# Tuning an antibody against a plasmid stabilization system protein

How do you bind a surface where oily side chains sit among acids and bases? Burying the oily ones is favorable, but covering a charge strips away its water, a cost the binder has to repay. That is the problem posed by this site on a plasmid stabilization system protein from Actinomycetes.

Target sequence, possibly one domain of the protein: MSWTVWTEEIPAQTVLDMPVDLRRKTANFLRALAIEAGGAINLGRKPPGDAMDDFEVRYSLEVPGEPVIIEYMIMREAKEIRVSVLVWFH

Starting antibody Fv: VH: EVQLVESGGGLIQPGGSLRLSCSASEFNISFSALTWVRQAPGKGLEWVSIIRARGSTYYADSVKGRFSISRDDSRNTLYLQMNSLRAEDTAVYYCARSMFEIDDDTIPAFLSIWGQGTMVTVSS VL: QSALTQPPSASGSPGQSVTISCTGTRSDVENYNYLSWYQQHPGKAPKLIISEVSNRPSGVPARFSGSKSGNRASLTVSGLQTEDEADYYCSSGHFSQGRQVFGTGTKVTVL

Backbone model:
Amino acid sequence: MSWTVWTEEIPAQTVLDMPVDLRRKTANFLRALAIEAGGAINLGRKPPGDAMDDFEVRYSLEVPGEPVIIEYMIMREAKEIRVSVLVWFH
Amino acid sequence: EVQLVESGGGLIQPGGSLRLSCSASEFNISFSALTWVRQAPGKGLEWVSIIRARGSTYYADSVKGRFSISRDDSRNTLYLQMNSLRAEDTAVYYCARSMFEIDDDTIPAFLSIWGQGTMVTVSS
Amino acid sequence: QSALTQPPSASGSPGQSVTISCTGTRSDVENYNYLSWYQQHPGKAPKLIISEVSNRPSGVPARFSGSKSGNRASLTVSGLQTEDEADYYCSSGHFSQGRQVFGTGTKVTVL
């Protein structure tokens, strides 16, 4: 029932390079994203962000109020959110 | 499907050298941390080495100075160069891809995709 | 040295529950809070069955569950089935440290 979020290494390194406050906000956002995206998909609704492909598998969004953009992919069968790109503007 | 396939195992005498390959399909290794894990016959899993996406390498103390991990992004292939082989290096060698979860103060790692392994036997 | 200690074996009859412990030392506990569990059938590669203590990947039967109490993590297999006969390993790993630590392994036998 629960959805998980995980990242590839480059996004993980970017998060480790953040100031602690931004890192914690980003971690909280990713936990919320797994819940919101999973919930939307379970209810047949569009997940958060802007679709980046015709198959509605990849999405892009900003962390609200922060200089961070995330691209994620939906792995429906595995109930997983894979963060493939994470950009920190600094 | 996302897949890792090891090759290059075989029988070698002590003191010899061998290079293992791990070919990836359906994902780009340049974005991933890739790991070698070995298992001696009848024994448990032992972490051997990792190469990070940015190129940093780490080794278990038991192989440091003898083994060298590398990759060729153009071939989408991970390598393990094993030199000065000893009988205790006899094992099935697996390659694996790390996945990461971002938590408040830490980033835990785990191995979600494993190859089927290649056997290395070091014997006189 | 970091070490994760597991019982060497555990057994149960079909339909029973089996619990496997994974214990780190306080001086070597880098993060049993972030433990993963792997199942390995004979002649096969390990397979991830639990991540982050209690998260079960899709495709893993619901009878597998993970938990933590103090400095001990546990894997429970409820409603034991014959295909659950395998070796089980806990593991801990951190992005910042690079290394992965494996437990000593537990052979589960279905009687």

Numbering runs sequentially along each chain. Binder residues are marked VH or VL, and all others belong to the target. Every structure and binding effect here is computed, not measured.

## VH F100Y

Q: The starting design has no reliable pose, so the contacts of VH Phe100, in CDR-H3, are unknown. What is the predicted effect of F100Y on affinity?

A: Predicted affinity increases, and this mutant becomes the running best. VH Tyr100 forms a backbone-to-backbone hydrogen bond with Thr7, on a target strand. Phenylalanine has the same backbone, so that bond alone doesn't explain the gain.

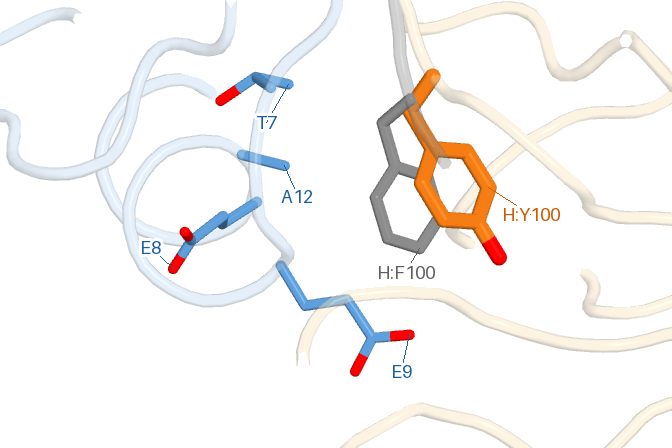
VH F100Y near target Thr7, Glu8, Glu9 and Ala12, with old side chains gray, new ones orange and target residues blue. In every panel, a dashed line is a polar contact in that particular model; the text goes by what most predictions agree on, which may be fewer bonds.

## VH I102V

Q: VH Ile102 nestles against Thr7, Val15, Ala27 and Leu30. Could you tell me whether I102V improves predicted affinity?

A: No, predicted affinity drops. VH Val102 keeps the helical contacts but misses Thr7, while VH Asp104 gains a backbone hydrogen bond to Arg23. One carbon shorter, valine probably underfills this mostly hydrophobic patch.

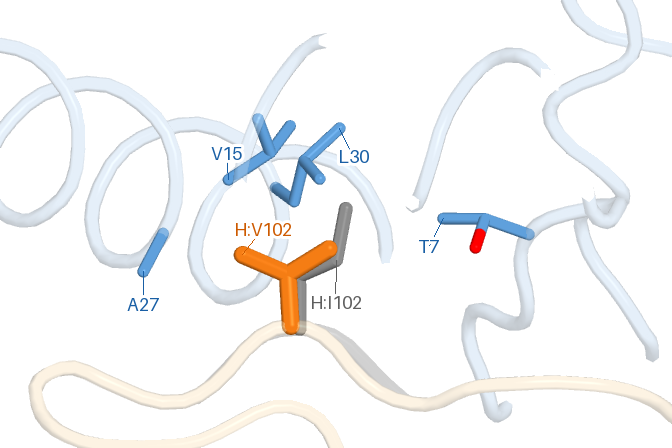
VH I102V with target Thr7, Val15, Ala27 and Leu30.

## VH I102K and D103Q

Q: Beside VH Ile102 and its patch, VH Asp103 forms a salt bridge with target Arg31. Assume I102K and D103Q are introduced. Is binding predicted to drop?

A: Yes, it is predicted to drop sharply, and no reliable pose remains. Putting a charge on an oily patch and giving up a salt bridge could each contribute.

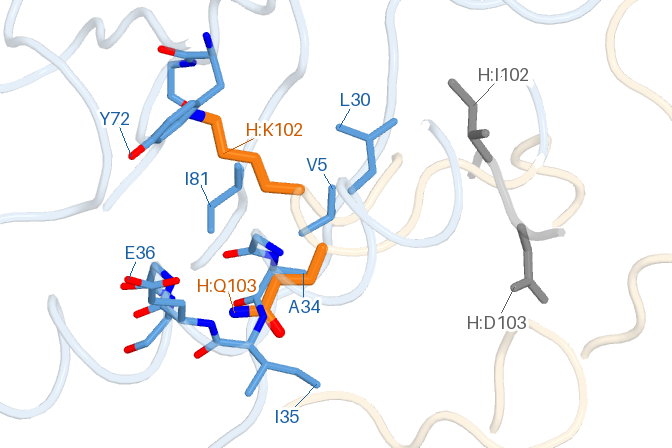
VH I102K and D103Q overlaid on the earlier design's pose, with target residues including Val5, Leu30, Leu33 and Ile35.

## VH R52H and I102D

Q: VH Arg52, in CDR-H2, rests against Glu9, and VH Ile102 covers its patch. Could R52H with I102D cost the binder some grip?

A: Yes, the predicted grip loosens greatly, again without a dependable pose. A carboxylate among hydrophobic side chains is the likely trouble, though the histidine may share the blame.

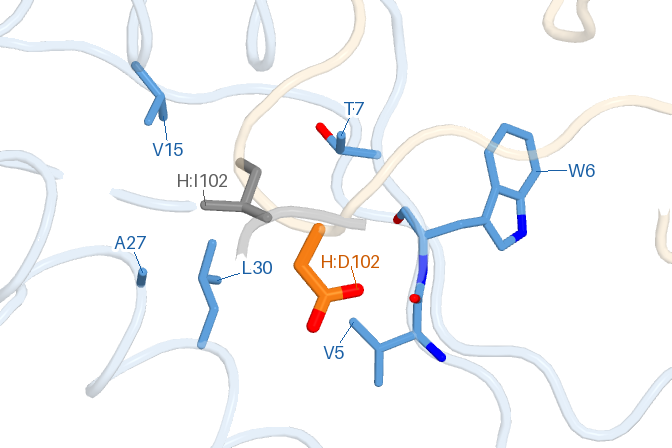
VH I102D overlaid on the earlier design's pose, with target Thr7, Val15, Ala27 and Leu30.

## VH R52H and VL F95E

Q: VH Arg52 touches Glu9, while VL Phe95, in CDR-L3, lies against Glu9, Ala12, Gln13 and Leu16. How do R52H and F95E affect predicted affinity?

A: Predicted affinity decreases. VH His52 stays against Glu9 and hydrogen-bonds to it, but VL Glu95 makes no lasting contact. VH Tyr100 and VH Ile107 gain contacts, while VH Ile102 loses Val15. Replacing a helix-covering ring with an acid near Glu9 seems the likelier cost, though neither mutation is tested alone.

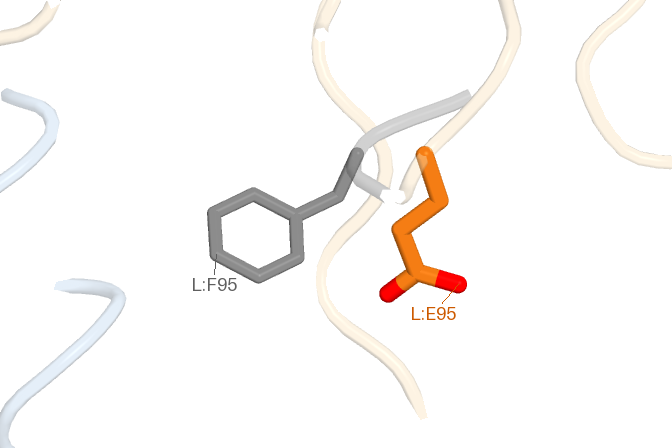
VL F95E with the old binder overlaid on the new pose and no target residue close enough to draw.

## VH F110T

Q: VH Phe110, in CDR-H3, has no persistent contact with the target. Would you say F110T improves predicted affinity?

A: Yes, predicted affinity improves, and F110T joins F100Y in the running best. VH Thr110 makes no steady contact either, but VH Arg54 gains a backbone hydrogen bond to Glu9 and VH Ile107 reaches Val15. The effect looks indirect, perhaps because a smaller side chain lets the loop settle.

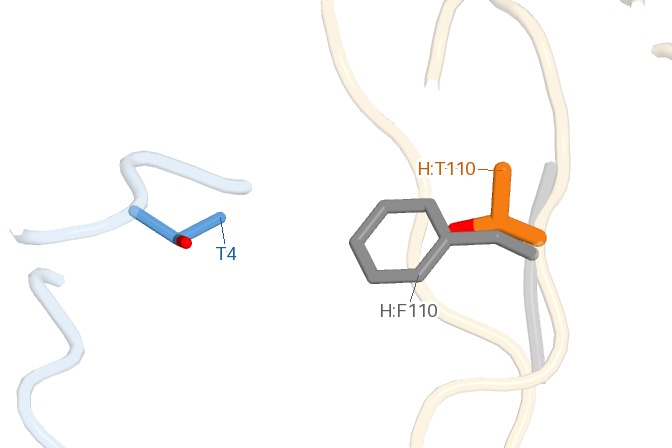
VH F110T near target Thr4.

## VH S112T

Q: VH Ser112, late in CDR-H3, also lacks a steady partner. Suppose S112T is introduced. Is binding predicted to drop?

A: Yes, it is predicted to drop. VH Thr112 reaches Trp6, and VH Met99 meets Glu8 and Arg82, but VH Phe31 loses both of those residues. VH Arg54 loses its bond to Glu9, and VH Arg97 approaches the similarly charged Arg82. Here the rearrangement seems to outweigh the new packing.

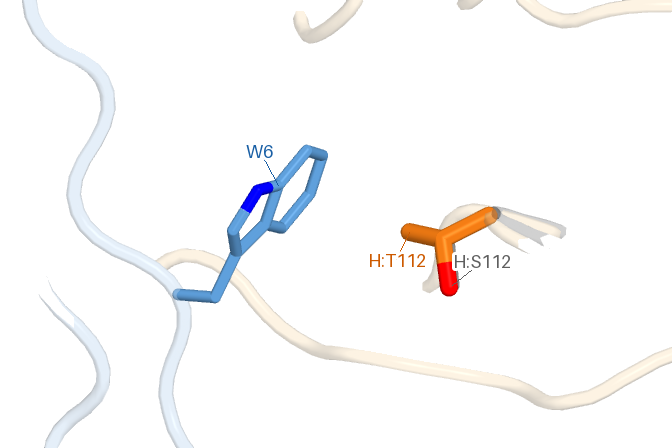
VH S112T near target Trp6, with the old binder overlaid on the new pose.

## VH A53S

Q: VH Ala53, in CDR-H2, makes a backbone hydrogen bond to Glu9. Could A53S weaken the binder's hold?

A: No, the predicted hold is about as before, and the running best is unchanged. VH Ser53 keeps that bond and adds another to Glu9, while VH Arg54 loses its own. The exchange may simply cancel out.

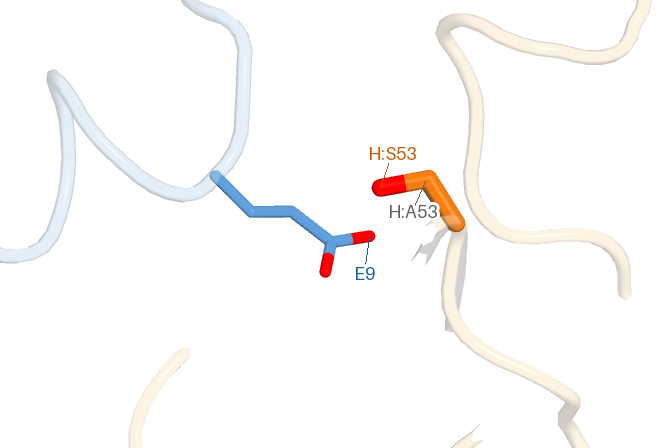
VH A53S beside target Glu9.

## VH F31H

Q: VH Phe31, in CDR-H1, leans on Glu8 and Arg82. What does F31H do to predicted affinity?

A: Predicted affinity decreases. The pose shifts, and VH His31 only grazes Glu9 and Ile10. VH Arg52 gains a salt bridge to Glu9, but VH Arg97 loses one to Glu80, and VH Arg54 lets go of Glu9 and Ile10. These scattered losses may matter more than the ring itself.

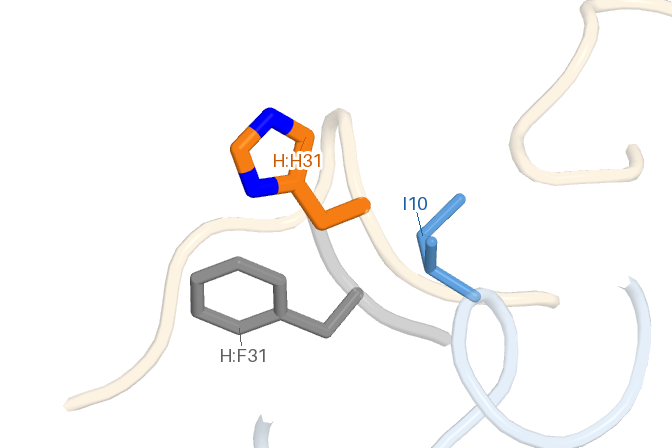
VH F31H near target Ile10, with the old binder overlaid on the new pose.

## VH E101H and S112T

Q: VH Glu101, in CDR-H3, just brushes Thr4 and Val5, and VH Ser112 has no steady partner. Can you tell me whether E101H with S112T improves predicted affinity?

A: Yes, predicted affinity improves, and both mutations enter the running best. VH His101 hydrogen-bonds to the Val5 backbone and joins VH Thr112 against Trp6. The pose shifts, with VH Arg52 forming a salt bridge to Glu9 and VH Phe31 leaving Glu8 and Arg82. Since S112T alone fares worse, the histidine makes the difference in this pair, probably by offering the strand both a ring and a hydrogen-bonding partner.

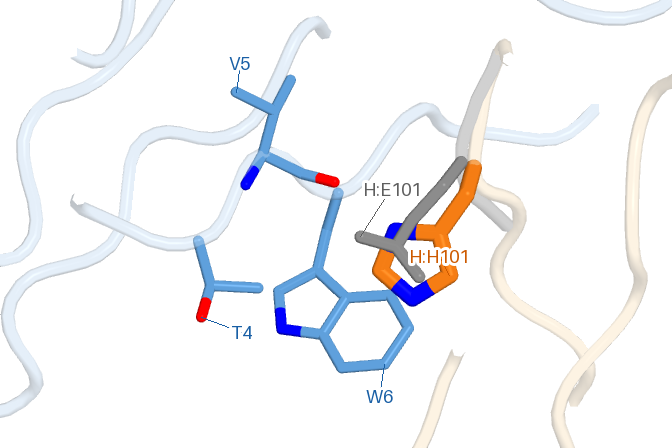
VH E101H with target Thr4, Val5 and Trp6.

## VH S32F

Q: VH Ser32, in CDR-H1, makes only glancing contact with Glu9. If S32F is introduced, is binding predicted to drop?

A: No, it is predicted to stay about level, and the mutation is not kept. VH Phe32 settles on Glu8, and VH Ala33 trades packing on Glu9 for a backbone hydrogen bond. VH Ala53 loses Ile10, and VH Tyr100 loses its hydrogen bond to Glu9. Gains and losses apparently balance.

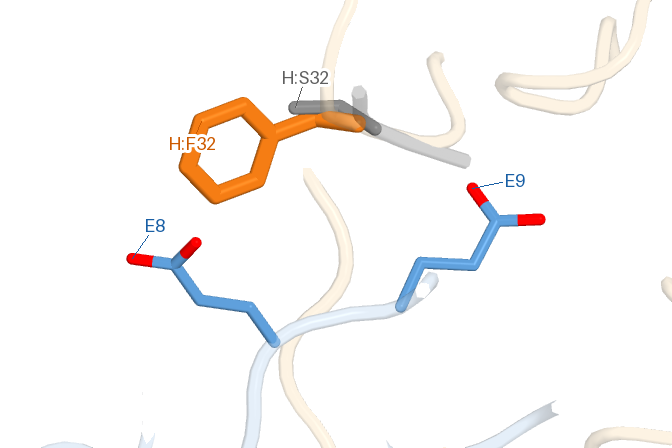
VH S32F with target Glu8 and Glu9.

## VH I102L and I107F

Q: VH Ile102 now contacts Thr7, Ala12, Val15, Ala27 and Leu30, while VH Ile107 covers Ala12, Val15 and Leu16. Could I102L with I107F loosen the grip?

A: Yes, the predicted grip loosens dramatically, leaving no trustworthy pose. Both replacements are hydrophobic, so shape is the probable issue. Leucine's different branching, phenylalanine's bulk or both may spoil the fit.

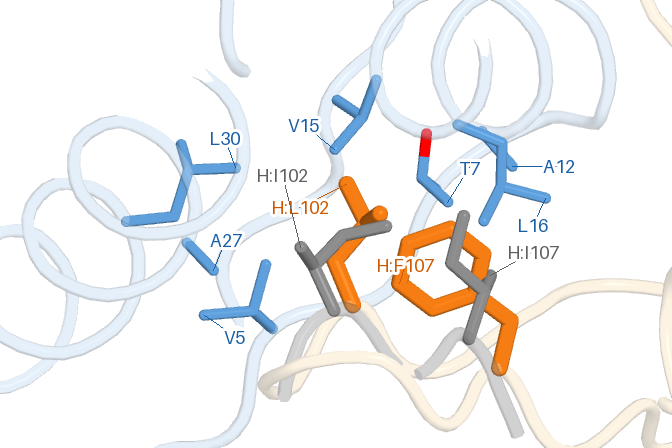
VH I102L and I107F with target residues including Ala12, Val15, Leu16, Ala27 and Leu30.

## VH F31Y and Y100F

Q: VH Phe31 now skims Glu9 and Ile10. VH Tyr100 packs along Thr7, Glu8, Glu9 and Ala12, hydrogen-bonding to Glu9 and the Thr7 backbone. What is the predicted effect of F31Y with Y100F?

A: Predicted affinity decreases steeply. VH Tyr31 remains marginal. VH Phe100 keeps the backbone bond but loses the Glu9 bond and the packing on Thr7. The missing hydroxyl is a suspect, given the earlier gain from F100Y. Still, F31Y comes with it, and the S32F mutant sheds the Glu9 bond without evident harm.

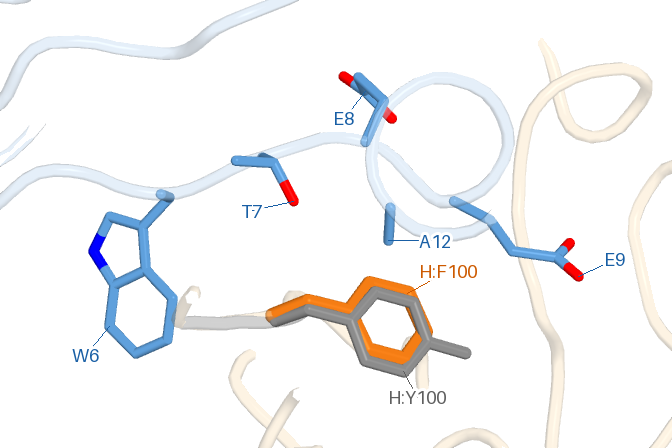
VH Y100F with target Trp6, Thr7, Glu8, Glu9 and Ala12.

## VH F31R and VL N55I

Q: VH Phe31 hardly reaches Glu9 and Ile10, while VL Asn55, in CDR-L2, packs against Thr4 and hydrogen-bonds to it. Do F31R and N55I improve predicted affinity?

A: No, predicted affinity is about steady, so the running best stands. VH Arg31 lies against Ile10, but VL Ile55, lacking a polar side chain, only brushes Thr4. Other contacts lapse, including the salt bridge from VH Asp103 to target Arg31. The new packing may offset these losses.

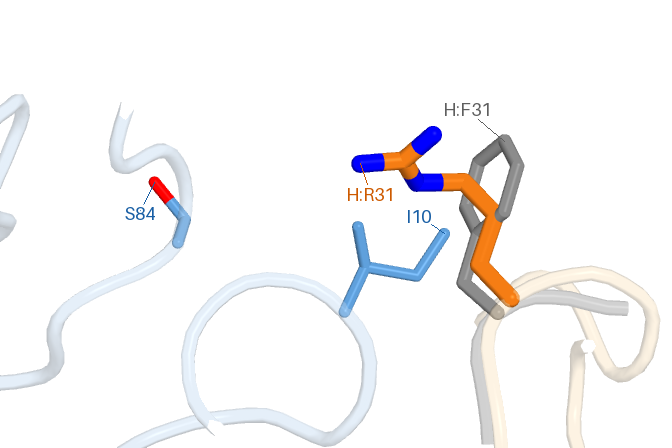
VH F31R with target Ile10 and Ser84.

## VH F31R and D104P

Q: VH Phe31 sits lightly by Glu9 and Ile10, and VH Asp104, in CDR-H3, forms a salt bridge with target Arg31. Assume F31R and D104P are introduced. Is binding predicted to drop?

A: No, it is predicted to rise, and both mutations are kept. VH Arg31 again meets Ile10, and VH Pro104 packs against Arg24 and Ala27, though VH Tyr100 loses its packing on Thr7. Proline may stiffen the loop while VH Asp103 still pairs with target Arg31. Neither mutation is tested alone, so the credit can't be divided.

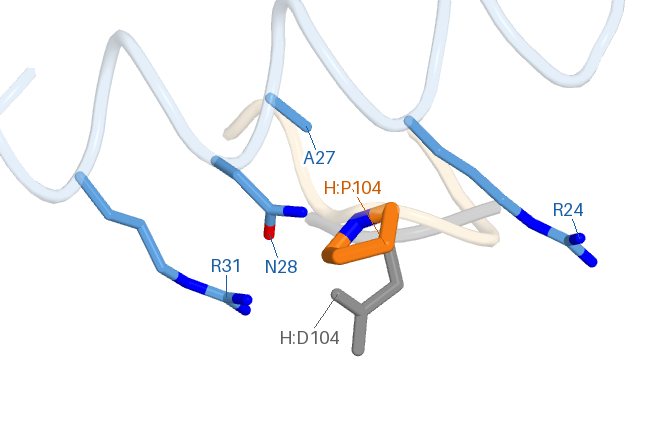
VH D104P with target Arg24, Ala27, Asn28 and Arg31.

## What this target wants

That last mutant is the best overall, carrying VH F31R, F100Y, E101H, D104P, F110T and S112T. It has a confidently modelled interface and is predicted to bind far better than the start.

Final sequence: VH: EVQLVESGGGLIQPGGSLRLSCSASEFNISRSALTWVRQAPGKGLEWVSIIRARGSTYYADSVKGRFSISRDDSRNTLYLQMNSLRAEDTAVYYCARSMYHIDPDTIPATLTIWGQGTMVTVSS VL: QSALTQPPSASGSPGQSVTISCTGTRSDVENYNYLSWYQQHPGKAPKLIISEVSNRPSGVPARFSGSKSGNRASLTVSGLQTEDEADYYCSSGHFSQGRQVFGTGTKVTVL

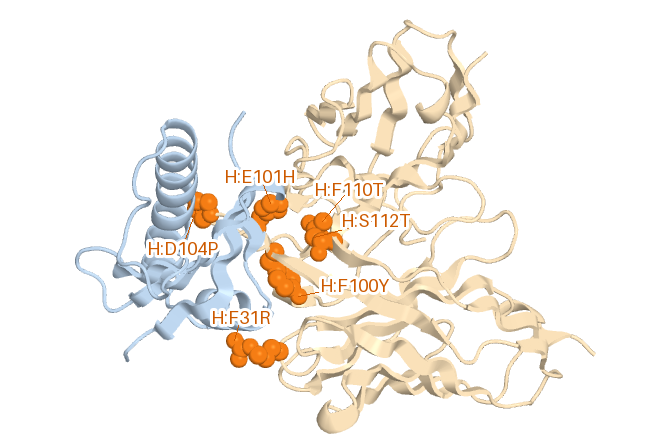
The final complex, with the target pale blue, the binder pale orange and mutated side chains as orange spheres.

The predictions favor an interface led by CDR-H3. Along the target's strand, they favor tyrosine at VH 100, bonded to Thr7 and Glu9, and histidine at VH 101, with threonines at VH 110 and 112 ending up against Trp6. On the helices, the favored design keeps isoleucines at VH 102 and 107, an aromatic ring at VL 95 and proline at VH 104.

Around that core, the model pairs opposite charges: VH Arg52 with Glu9, VH Arg54 with Asp17, VH Asp103 with target Arg31 and VH Asp105 with Arg24. VH Arg31 adds packing on Ile10, and VL Asn55 supplies a polar partner for Thr4.

The predictions argue against shortening VH Ile102. With the caution due to paired mutations, they also disfavor charges at VH 102 or VL 95, reshaping both isoleucines and removing the hydroxyl of VH Tyr100. An added contact is not enough when it costs others elsewhere.